# A nanobody against PhoU, mutation by mutation

The binder covers a helical surface of PhoU, a phosphate-specific transport system accessory protein from Pontibacillus yanchengensis, where hydrophobic side chains lie among polar and charged ones. Every structure and binding effect here is inferred by computation, not observed.

Target: MLYRGQFQTDLDELQKSVLAMATSVSKLFQDSIEALHEQDKFRVETIINHDKKINEMEYAVIQKVNKLIAQQQPVASDLRRIIIAMKMANDLERMGDHGVNICKSILRMKHEPPNQVKSNINIMSDLAIKMLNISMASYENEDVRLAKQLKEMDEELDVLHRDNYMRISENIAQNKECSLETMMEFAFISRYIERFADHVTNIGENVFYLVKGERFDLNT

Starting nanobody: QVQLQESGGGLVQAGDSLRLSCTTSGSIHPNFNRGWFRQAPGEEREFGASIDYVGIEFYADSVKGRFTISRDNAKNTVYLQMNSLKAEDTAVYYCAALNGFGFGRVSFIGYWGQGTQVTVSS

Here is the predicted structure of the unmutated complex.
């Protein structure tokens, strides 16, 4: 009885840590997209420095996991909760890295791209943010129906990414208003958003594993 | 300084509809998640509904299908449309806001309104 009370408190604190990390990653990603449209290089440097906090949060989650496993010897669904928290922290850290990579691309740009390329990036980033929000709601509520929505959304984002690549290629071939370097940086940004969303689908798979005890592949 | 103010509460009969509004004064980032909790006499405050800043809605099982949440970010206002009201819906309804994830947990909420009484007579 008493062992379960403290153990449950520690599990709740672990979940809080993951949700706080996700909040930081979401803000970093949104800020990087805003900085892209504002071309605000000072803001970019601030965003890159904030990634250090995300890395510290991942380390703190890993330390909580190690302590829980060593002290409590959890089994069944409790063990799954602890393992998933560590896996999600890794995915969230990688997602923070992709936000930083967007910022690094902003620093290398010399010009703004055509409006149609910017519009497609906005659609992709909005979808990626929605996917992250769904994945975190799925995690908090242990709701596999929410996690299942991520597959279709990821497929939609993959289509947008391919379309953006084709639009960038056409602008390079037909219109030389924007430098090749700038257009290539937008292709990289599109890739970083797609990679960010891939990590969100991994989070959804882990929530499915948490609830069902079996794997569910969201990336096929 | 952020303040949330509920309005639209009152006394209604079972089966009636009622629409609650919550307007935010002060500087609140558009990314705040918004929602409604309720507290019946002698009970703990419980989650009712929420809407995140991208428009994804979540409902407690007890209100799903009867309540609809919406938001107007330009007006800093969130709404709760309550249909087919029942006596057990009688409670003080609180507007809530949270910058980040974890909205379903009372302890995570960053801002609360003062509450508005909804009373459903049978």
């Amino acid at each position: 009885m008493l062992y379960r009370g403290q153990f449950q408190t520690d599990l709740d604190e672990l979940q809080k840590s993951v949700l706080a990390m996700a909040t930081s990653v979401s803000k970093l990603f949104q800020d990087s997209i805003e900085a892209l449209h504002e071309q605000d290089k000072f803001r970019v440097e601030t965003i890159i420095n904030h990634d250090k906090k995300i890395n510290e949060m991942e380390y703190a989650v890993i330390q909580k996991v190690n302590k829980l496993i060593a002290q409590q010897q959890p089994v069944a669904s409790d063990l799954r909760r602890i393992i998933i928290a560590m896996k999600m922290a890794n995915d969230l850290e990688r997602m923070g890295d992709h936000g930083v990579n967007i910022c690094k691309s902003i620093l290398r740009m010399k010009h703004e791209p055509p409006n149609q390329v910017k519009s497609n990036i906005n659609i992709m980033s909005d979808l990626a943010i929605k996917m992250l929000n769904i994945s975190m709601a799925s995690y908090e509520n242990e709701d596999v129906r929410l996690a299942k929505q991520l597959k279709e959304m990821d497929e939609e984002l993959d289509v947008l990414h391919r379309d953006n690549y084709m639009r960038i290629s056409e602008n390079i071939a037909q219109n030389k208003e924007c430098s090749l370097e700038t257009m290539m940086e937008f292709a990289f940004i599109s890739r970083y958003i797609e990679r960010f969303a891939d990590h969100v689908t991994n989070i959804g798979e882990n929530v499915f594993y948490l609830v069902k005890g079996e794997r569910f592949d969201l990336n096929t | 300084q952020v303040q949330l103010q509920e309005s639209g509460g009152g006394l209604v009969q079972a089966g009636d509809s009622l629409r609650l509004s919550c307007t935010t004064s002060g500087s609140i980032h558009p990314n705040f998640n918004r929602g409604w909790f309720r507290q019946a006499p002698g009970e703990e405050r419980e989650f009712g509904a929420s809407i995140d800043y991208v428009g994804i809605e979540f409902y407690a099982d007890s209100v799903k299908g009867r309540f609809t949440i919406s938001r107007d970010n330009a007006k800093n206002t969130v709404y709760l449309q309550m249909n087919s009201l029942k006596a057990e819906d009688t409670a003080v309804y609180y507007c809530a806001a949270l910058n980040g994830f974890g909205f379903g947990r009372v302890s995570f909420i960053g801002y609360w309104g003062q509450g508005t009484q909804v009373t459903v007579s049978s």

Numbering runs sequentially along each chain, not by an antibody scheme. Residues belong to the binder unless labelled as the target's.

At the start, CDR2 meets the target around Q30, N133 and I134, while CDR3 reaches target Q15, L19, T23 and E140. Each candidate is made from, and compared with, the best design so far, called the incumbent.

## Candidate 1: F101->N + F108->Y

Problem: Before I put F101->N + F108->Y on the order sheet, tell me: does it hurt binding?

Solution: Yes, predicted binding suffers. In CDR3, F101 packs against target L19, A22, T23, S26, L132, N133 and M136, and F108 against target K16 and L19. The candidate has no reliable pose. Small, polar asparagine probably replaces the F101 ring poorly, though the mutations are not tested separately.

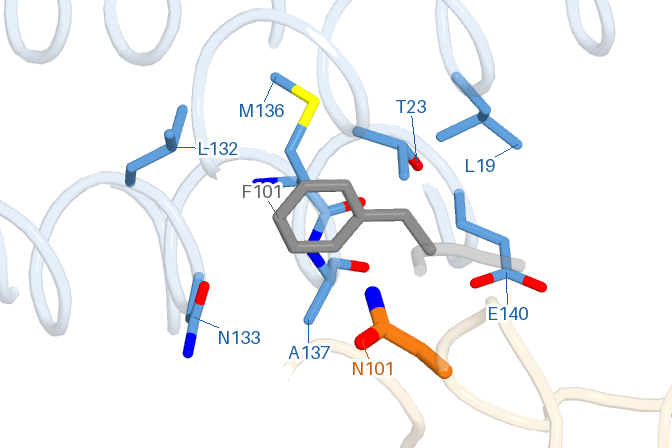
F101->N on the earlier pose near target L19, T23 and M136, with the old side chain gray, the new one orange and target residues blue. Here and below, any dashes link polar atoms that lie close in one sampled model; a bond that most other predictions lack is treated as absent in the text.

## Candidate 2: I56->V + G100->I

Problem: Is it true that I56->V + G100->I would leave binding unaffected?

Solution: No, binding is expected to drop. I56 in CDR2 rests on target K130 and I134, and G100 in CDR3 grazes target T23. No dependable pose emerges. Valine trims a carbon, while isoleucine may crowd or stiffen the loop at G100.

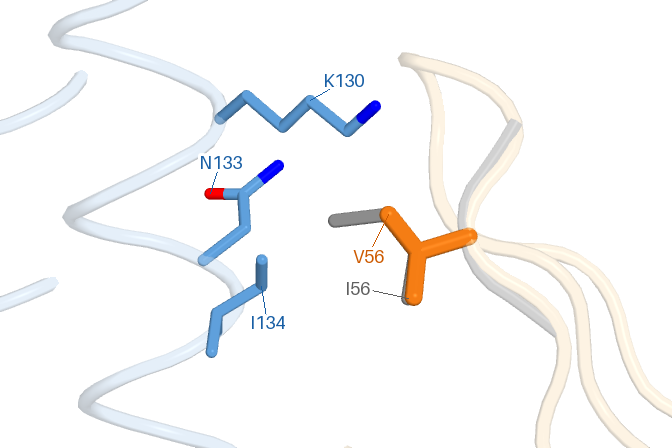
I56->V on the earlier pose, near target K130, N133 and I134.

## Candidate 3: G100->F + F108->M

Problem: Does G100->F + F108->M render the binder less effective?

Solution: Yes, it is predicted to be less effective. The model cannot place it with confidence. Position 100 may lack room beside target T23, and flexible methionine may cover target K16 and L19 less well than a ring.

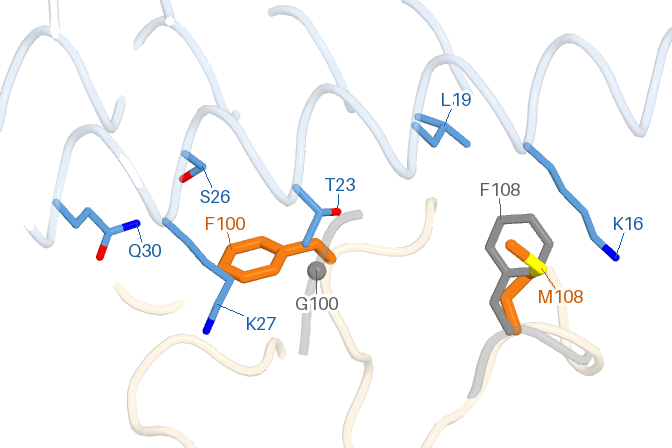
G100->F + F108->M on the earlier pose, near target K16, L19 and T23.

## Candidate 4: I56->V + F58->V + R105->K + F108->Y

Problem: Please excuse the basic question, but what does this set do to affinity?

Solution: It raises predicted affinity, and all four mutations enter the incumbent. R105 hydrogen-bonds to target Q15, whereas K105 forms a salt bridge with target D12. Y108 keeps the packing on target K16 and L19, and its hydroxyl allows hydrogen bonds to the backbone of target D12 and K16.

In CDR2, V56 keeps target I134 but loses K130, V58 only brushes target A137 and N141 where F58 packed on A137 and L146, and V54 gains target N133. The new polar contacts plausibly outweigh the lost packing, but no single mutation can be credited.

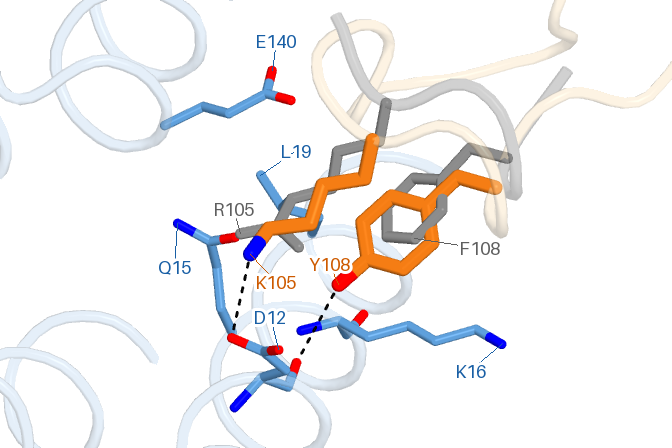
F108->Y + R105->K near target D12, Q15, K16 and L19.

## Candidate 5: D52->S

Problem: Is D52->S a gain-of-affinity substitution?

Solution: Yes, computed affinity improves, and S52 is carried forward. D52 in CDR2 packs against and hydrogen-bonds to target N133, which serine only skims here. Meanwhile Y53 gains packing on target Q30, V56 on target N133 and K105 on target D12. A smaller, uncharged residue may let its neighbors settle closer and cost less to shield from water.

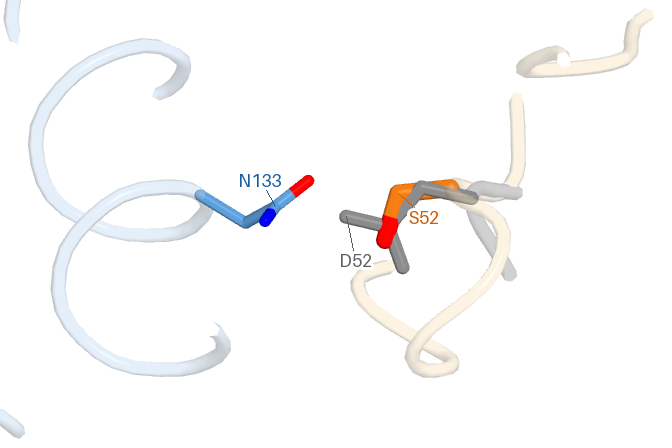
D52->S beside target N133.

## Candidate 6: F101->L + G104->F

Problem: Before I order F101->L + G104->F, does it hurt binding?

Solution: Yes, predicted binding suffers badly. The pair removes the ring lying against target T23 and M136 and adds one at CDR3 position 104, whose backbone hydrogen-bonds to target E140. With no trustworthy pose, the blame cannot be divided.

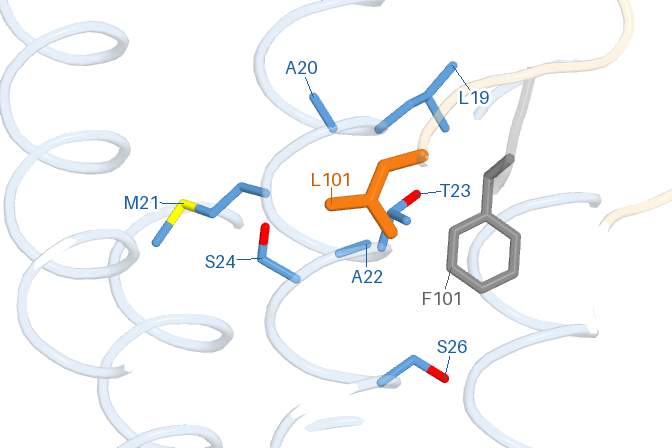
F101->L on the earlier pose, near target L19, A22, T23 and S26.

## Candidate 7: N31->H + G100->A + F103->E + G104->D

Problem: Would these four mutations leave binding unaffected?

Solution: No, modelled binding falls sharply. N31 in CDR1 and G100 lightly touch target Q30 and T23, respectively, while the backbones of F103 and G104 hydrogen-bond to target E140. The candidate's placement is uncertain, but acids so near a glutamate would probably be repelled.

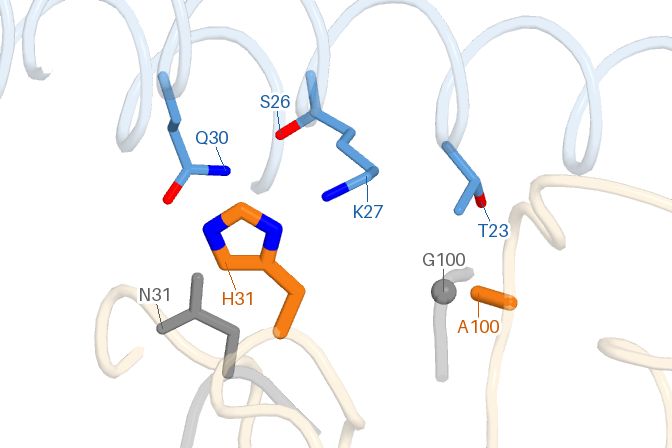
G100->A + N31->H on the earlier pose, near target T23 and Q30.

## Candidate 8: F103->N

Problem: Does F103->N make the binder less effective?

Solution: Yes, far less effective in the prediction. F103 hydrogen-bonds to target E140 through its backbone, which asparagine could also do, yet no reliable pose results. The contacts do not explain this; perhaps the ring supports the shape of CDR3.

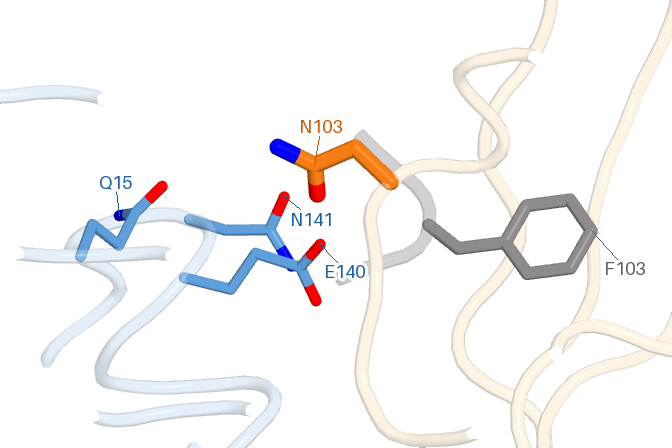
F103->N near target Q15, E140 and N141.

## Candidate 9: F101->L

Problem: What does F101->L do to affinity?

Solution: It greatly reduces predicted affinity. Leucine keeps the backbone hydrogen bond to target T23 and packs on target A22, T23, L132 and M136, but loses L19, S26 and N133. K105 also loses its packing on target D12. Hydrophobicity alone seems insufficient: the site appears to need a broad, flat ring.

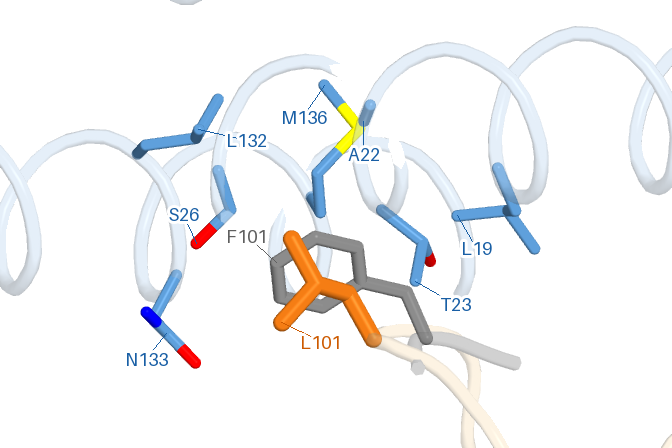
F101->L among target L19, T23, S26, N133 and M136.

## Candidate 10: F101->H + G104->M

Problem: Is F101->H + G104->M a gain-of-affinity pair?

Solution: No, computed affinity is much lower, and the pose is unresolved. Histidine is flat, but smaller and more polar than phenylalanine, probably a poor match for target L19 and M136. The effect of methionine beside target E140 cannot be separated out.

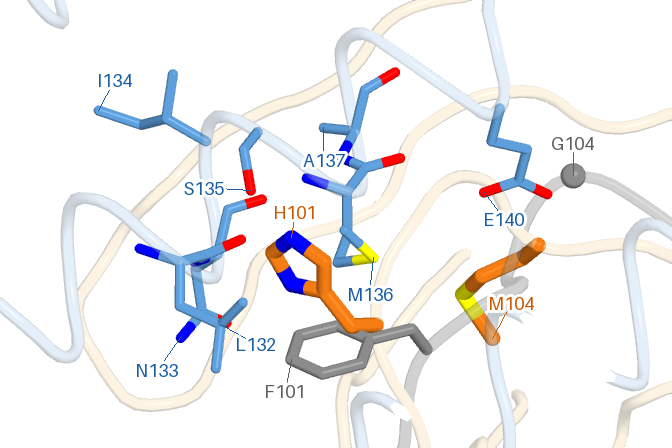
F101->H + G104->M on the earlier pose, near target N133, M136 and E140.

## Candidate 11: N99->Y + F101->S

Problem: Before N99->Y + F101->S goes on the order sheet, does it hurt binding?

Solution: Yes, binding is expected to suffer severely. N99 in CDR3 only grazes target T23, and the candidate has no convincing pose. Serine likely leaves the F101 site largely empty, and a ring at 99 does not appear to compensate.

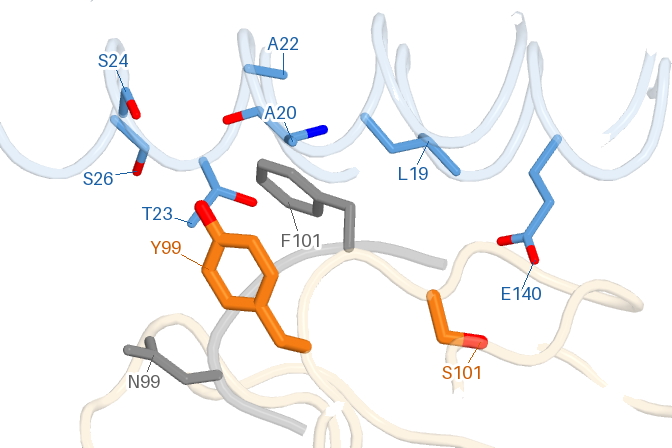
F101->S + N99->Y on the earlier pose, near target L19, A22 and T23.

## Candidate 12: V54->E + G102->K

Problem: Is it true that V54->E + G102->K would leave binding unaffected?

Solution: No, predicted binding drops steeply. V54 packs on target N133, and G102 in CDR3 brushes target L19 and E140. Lysine could in principle pair with that glutamate, but no credible pose appears. Either long, charged side chain may be hard to accommodate.

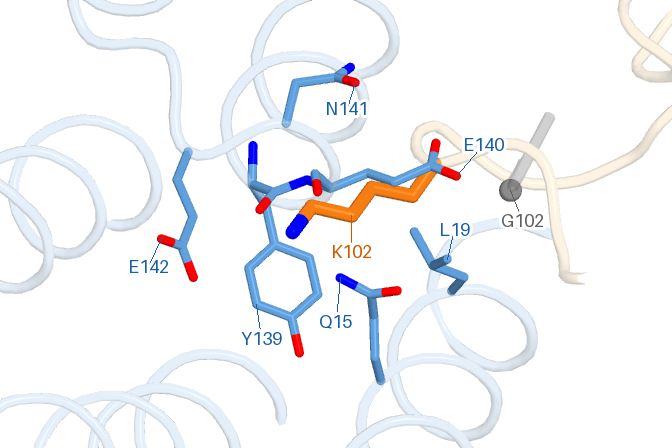
G102->K on the earlier pose, near target Q15, L19 and E140.

## Candidate 13: N33->H + F101->E + G102->Q + G104->F

Problem: Does this combination render the binder less effective?

Solution: Yes, much less effective, as modelled. N33 in CDR1 has only a glancing contact with target N133, and G102 and G104 sit by target E140. The pose is undetermined, but replacing the F101 ring with a charge near target L19 and M136 is a likely contributor.

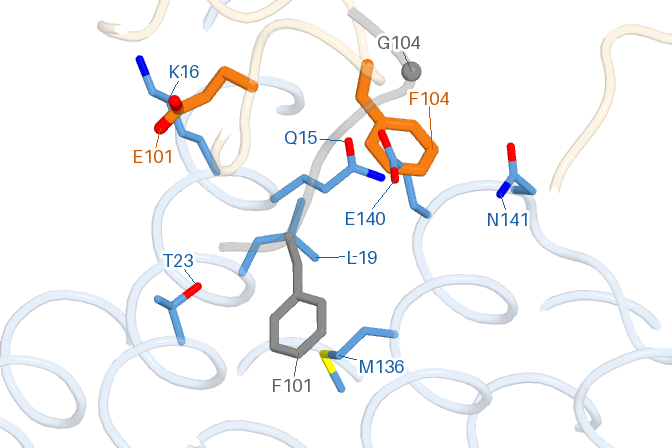
F101->E + G104->F on the earlier pose, near target L19, M136 and E140.

## Candidate 14: S52->I + V58->N

Problem: Another basic question: what does S52->I + V58->N do to affinity?

Solution: It reduces expected affinity substantially. N58 turns a faint contact with target N141 into a hydrogen bond, and I52 brushes target N133 and A137. V54, V56 and F101 gain packing on target I134, L146 and L132, respectively. However, Y53 loses its hydrogen bond to target Q30 and its packing on Q30 and I129. Bulk at 52 may shift CDR2, though neither mutation is isolated.

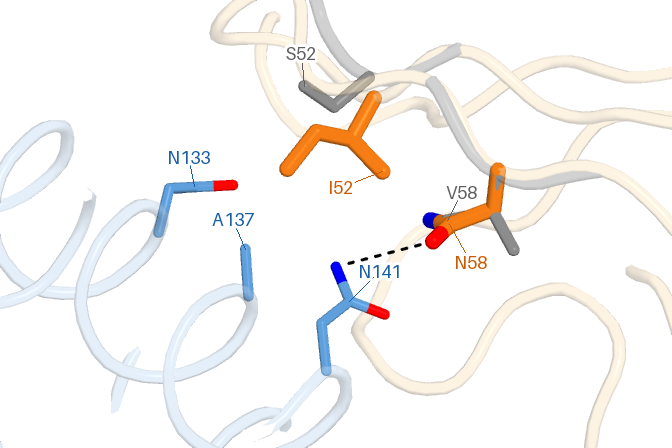
V58->N + S52->I near target N133, A137 and N141, with the old binder laid onto the new pose.

## Candidate 15: G102->A + G104->F

Problem: Is G102->A + G104->F a gain-of-affinity pair?

Solution: Yes, predicted affinity improves, and both mutations join the incumbent. A102, like glycine, just touches target L19 and E140. F104 keeps the backbone hydrogen bond to target E140 and adds packing on target A137, E140 and N141. F101 gains target L132, F103 gains target N133, and V54 moves from target N133 to I129, while Y53 loses target I129 and K105 its packing on target D12.

The ring plausibly covers unused surface, though alanine may contribute too. Candidates 6 and 13 also carry F104 but lack F101, which may explain their different outcome.

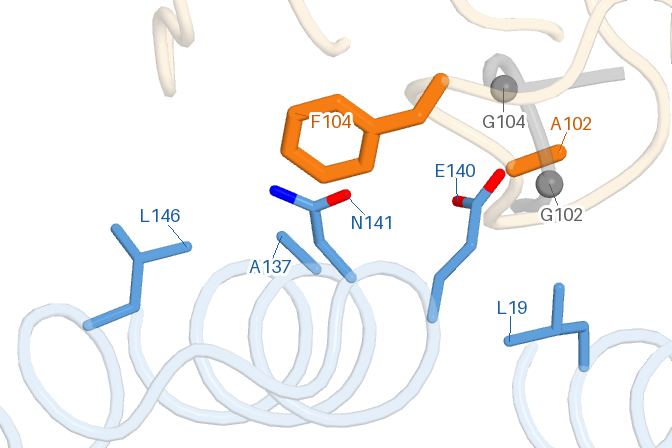
G104->F + G102->A near target L19, A137, E140 and N141.

## Candidate 16: F101->L

Problem: Before I order F101->L on this incumbent, does it hurt binding?

Solution: Yes, computed binding suffers heavily. F101 here packs on target A22, T23, S26, L132, N133 and M136, and the leucine version has no dependable pose. The ring at 104 apparently cannot make up for losing this one.

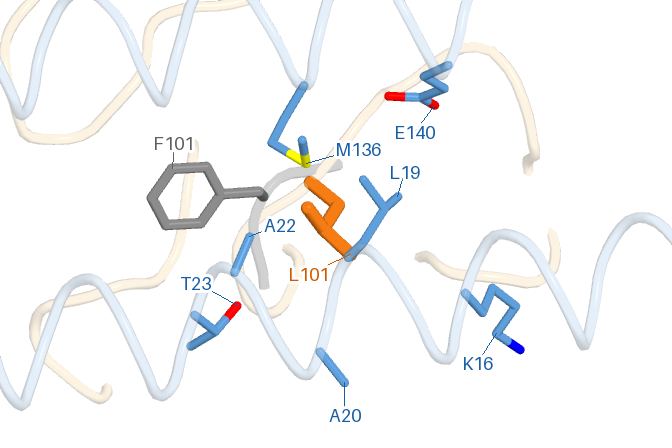
F101->L on the earlier pose, near target A22, T23 and M136.

## Candidate 17: Y53->S + F101->I + F103->V + Y108->N

Problem: Would this set leave binding unaffected?

Solution: No, a large drop is predicted, with no reliable pose. Y53 only skims target Q30, but F101 spans target T23 and M136, F103 packs on target N133 and A137, and Y108 both packs on and hydrogen-bonds to target D12 and Q15. Smaller side chains probably cannot cover these surfaces, though individual costs are unknown.

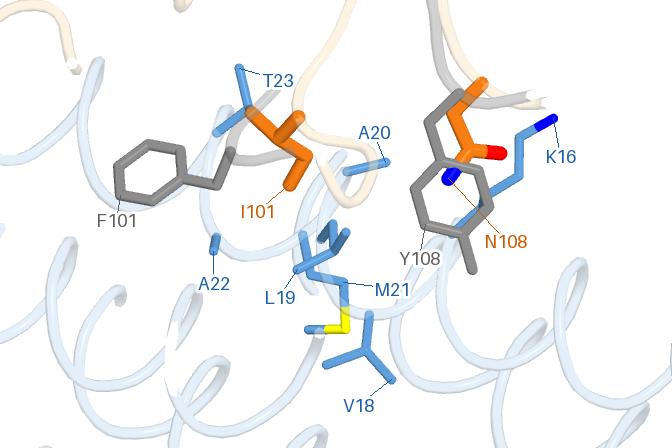
F101->I + Y108->N on the earlier pose, near target K16, L19 and T23.

## The resulting design

Candidate 15 is best overall, with far better predicted binding than the start and a confidently modelled interface. It carries D52->S + I56->V + F58->V + G102->A + G104->F + R105->K + F108->Y.

Final nanobody: QVQLQESGGGLVQAGDSLRLSCTTSGSIHPNFNRGWFRQAPGEEREFGASISYVGVEVYADSVKGRFTISRDNAKNTVYLQMNSLKAEDTAVYYCAALNGFAFFKVSYIGYWGQGTQVTVSS

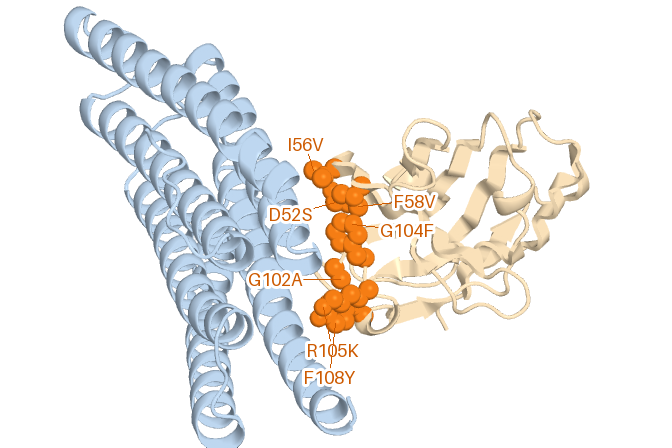
The final complex, with the target pale blue, the binder pale orange and the side chains that differ from the start as orange spheres.

## What this target wants

The predictions favor an aromatic CDR3. F101 bridges the target's helices at T23 and M136, and every candidate replacing it fares worse. F103 and F104 cover target A137 and its neighbors while their backbones hydrogen-bond to target E140. K105 supplies a positive charge for target D12, and Y108 combines packing on target K16 and L19 with hydrogen bonding to D12 and Q15.

In CDR2 they favor compact residues: S52, which hydrogen-bonds to target N133 in the final model, and valines at 54, 56 and 58 against target I129, K130, I134 and L146. Framework K64 remains near the like charge of target R145, an untested possible weakness.

The predictions most clearly disfavor losing the ring at 101 or 103. More tentatively, since these mutations come in combination, they argue against replacing G100, placing bulk at 52 or 102, putting a charge at 54, and bringing acids near target E140.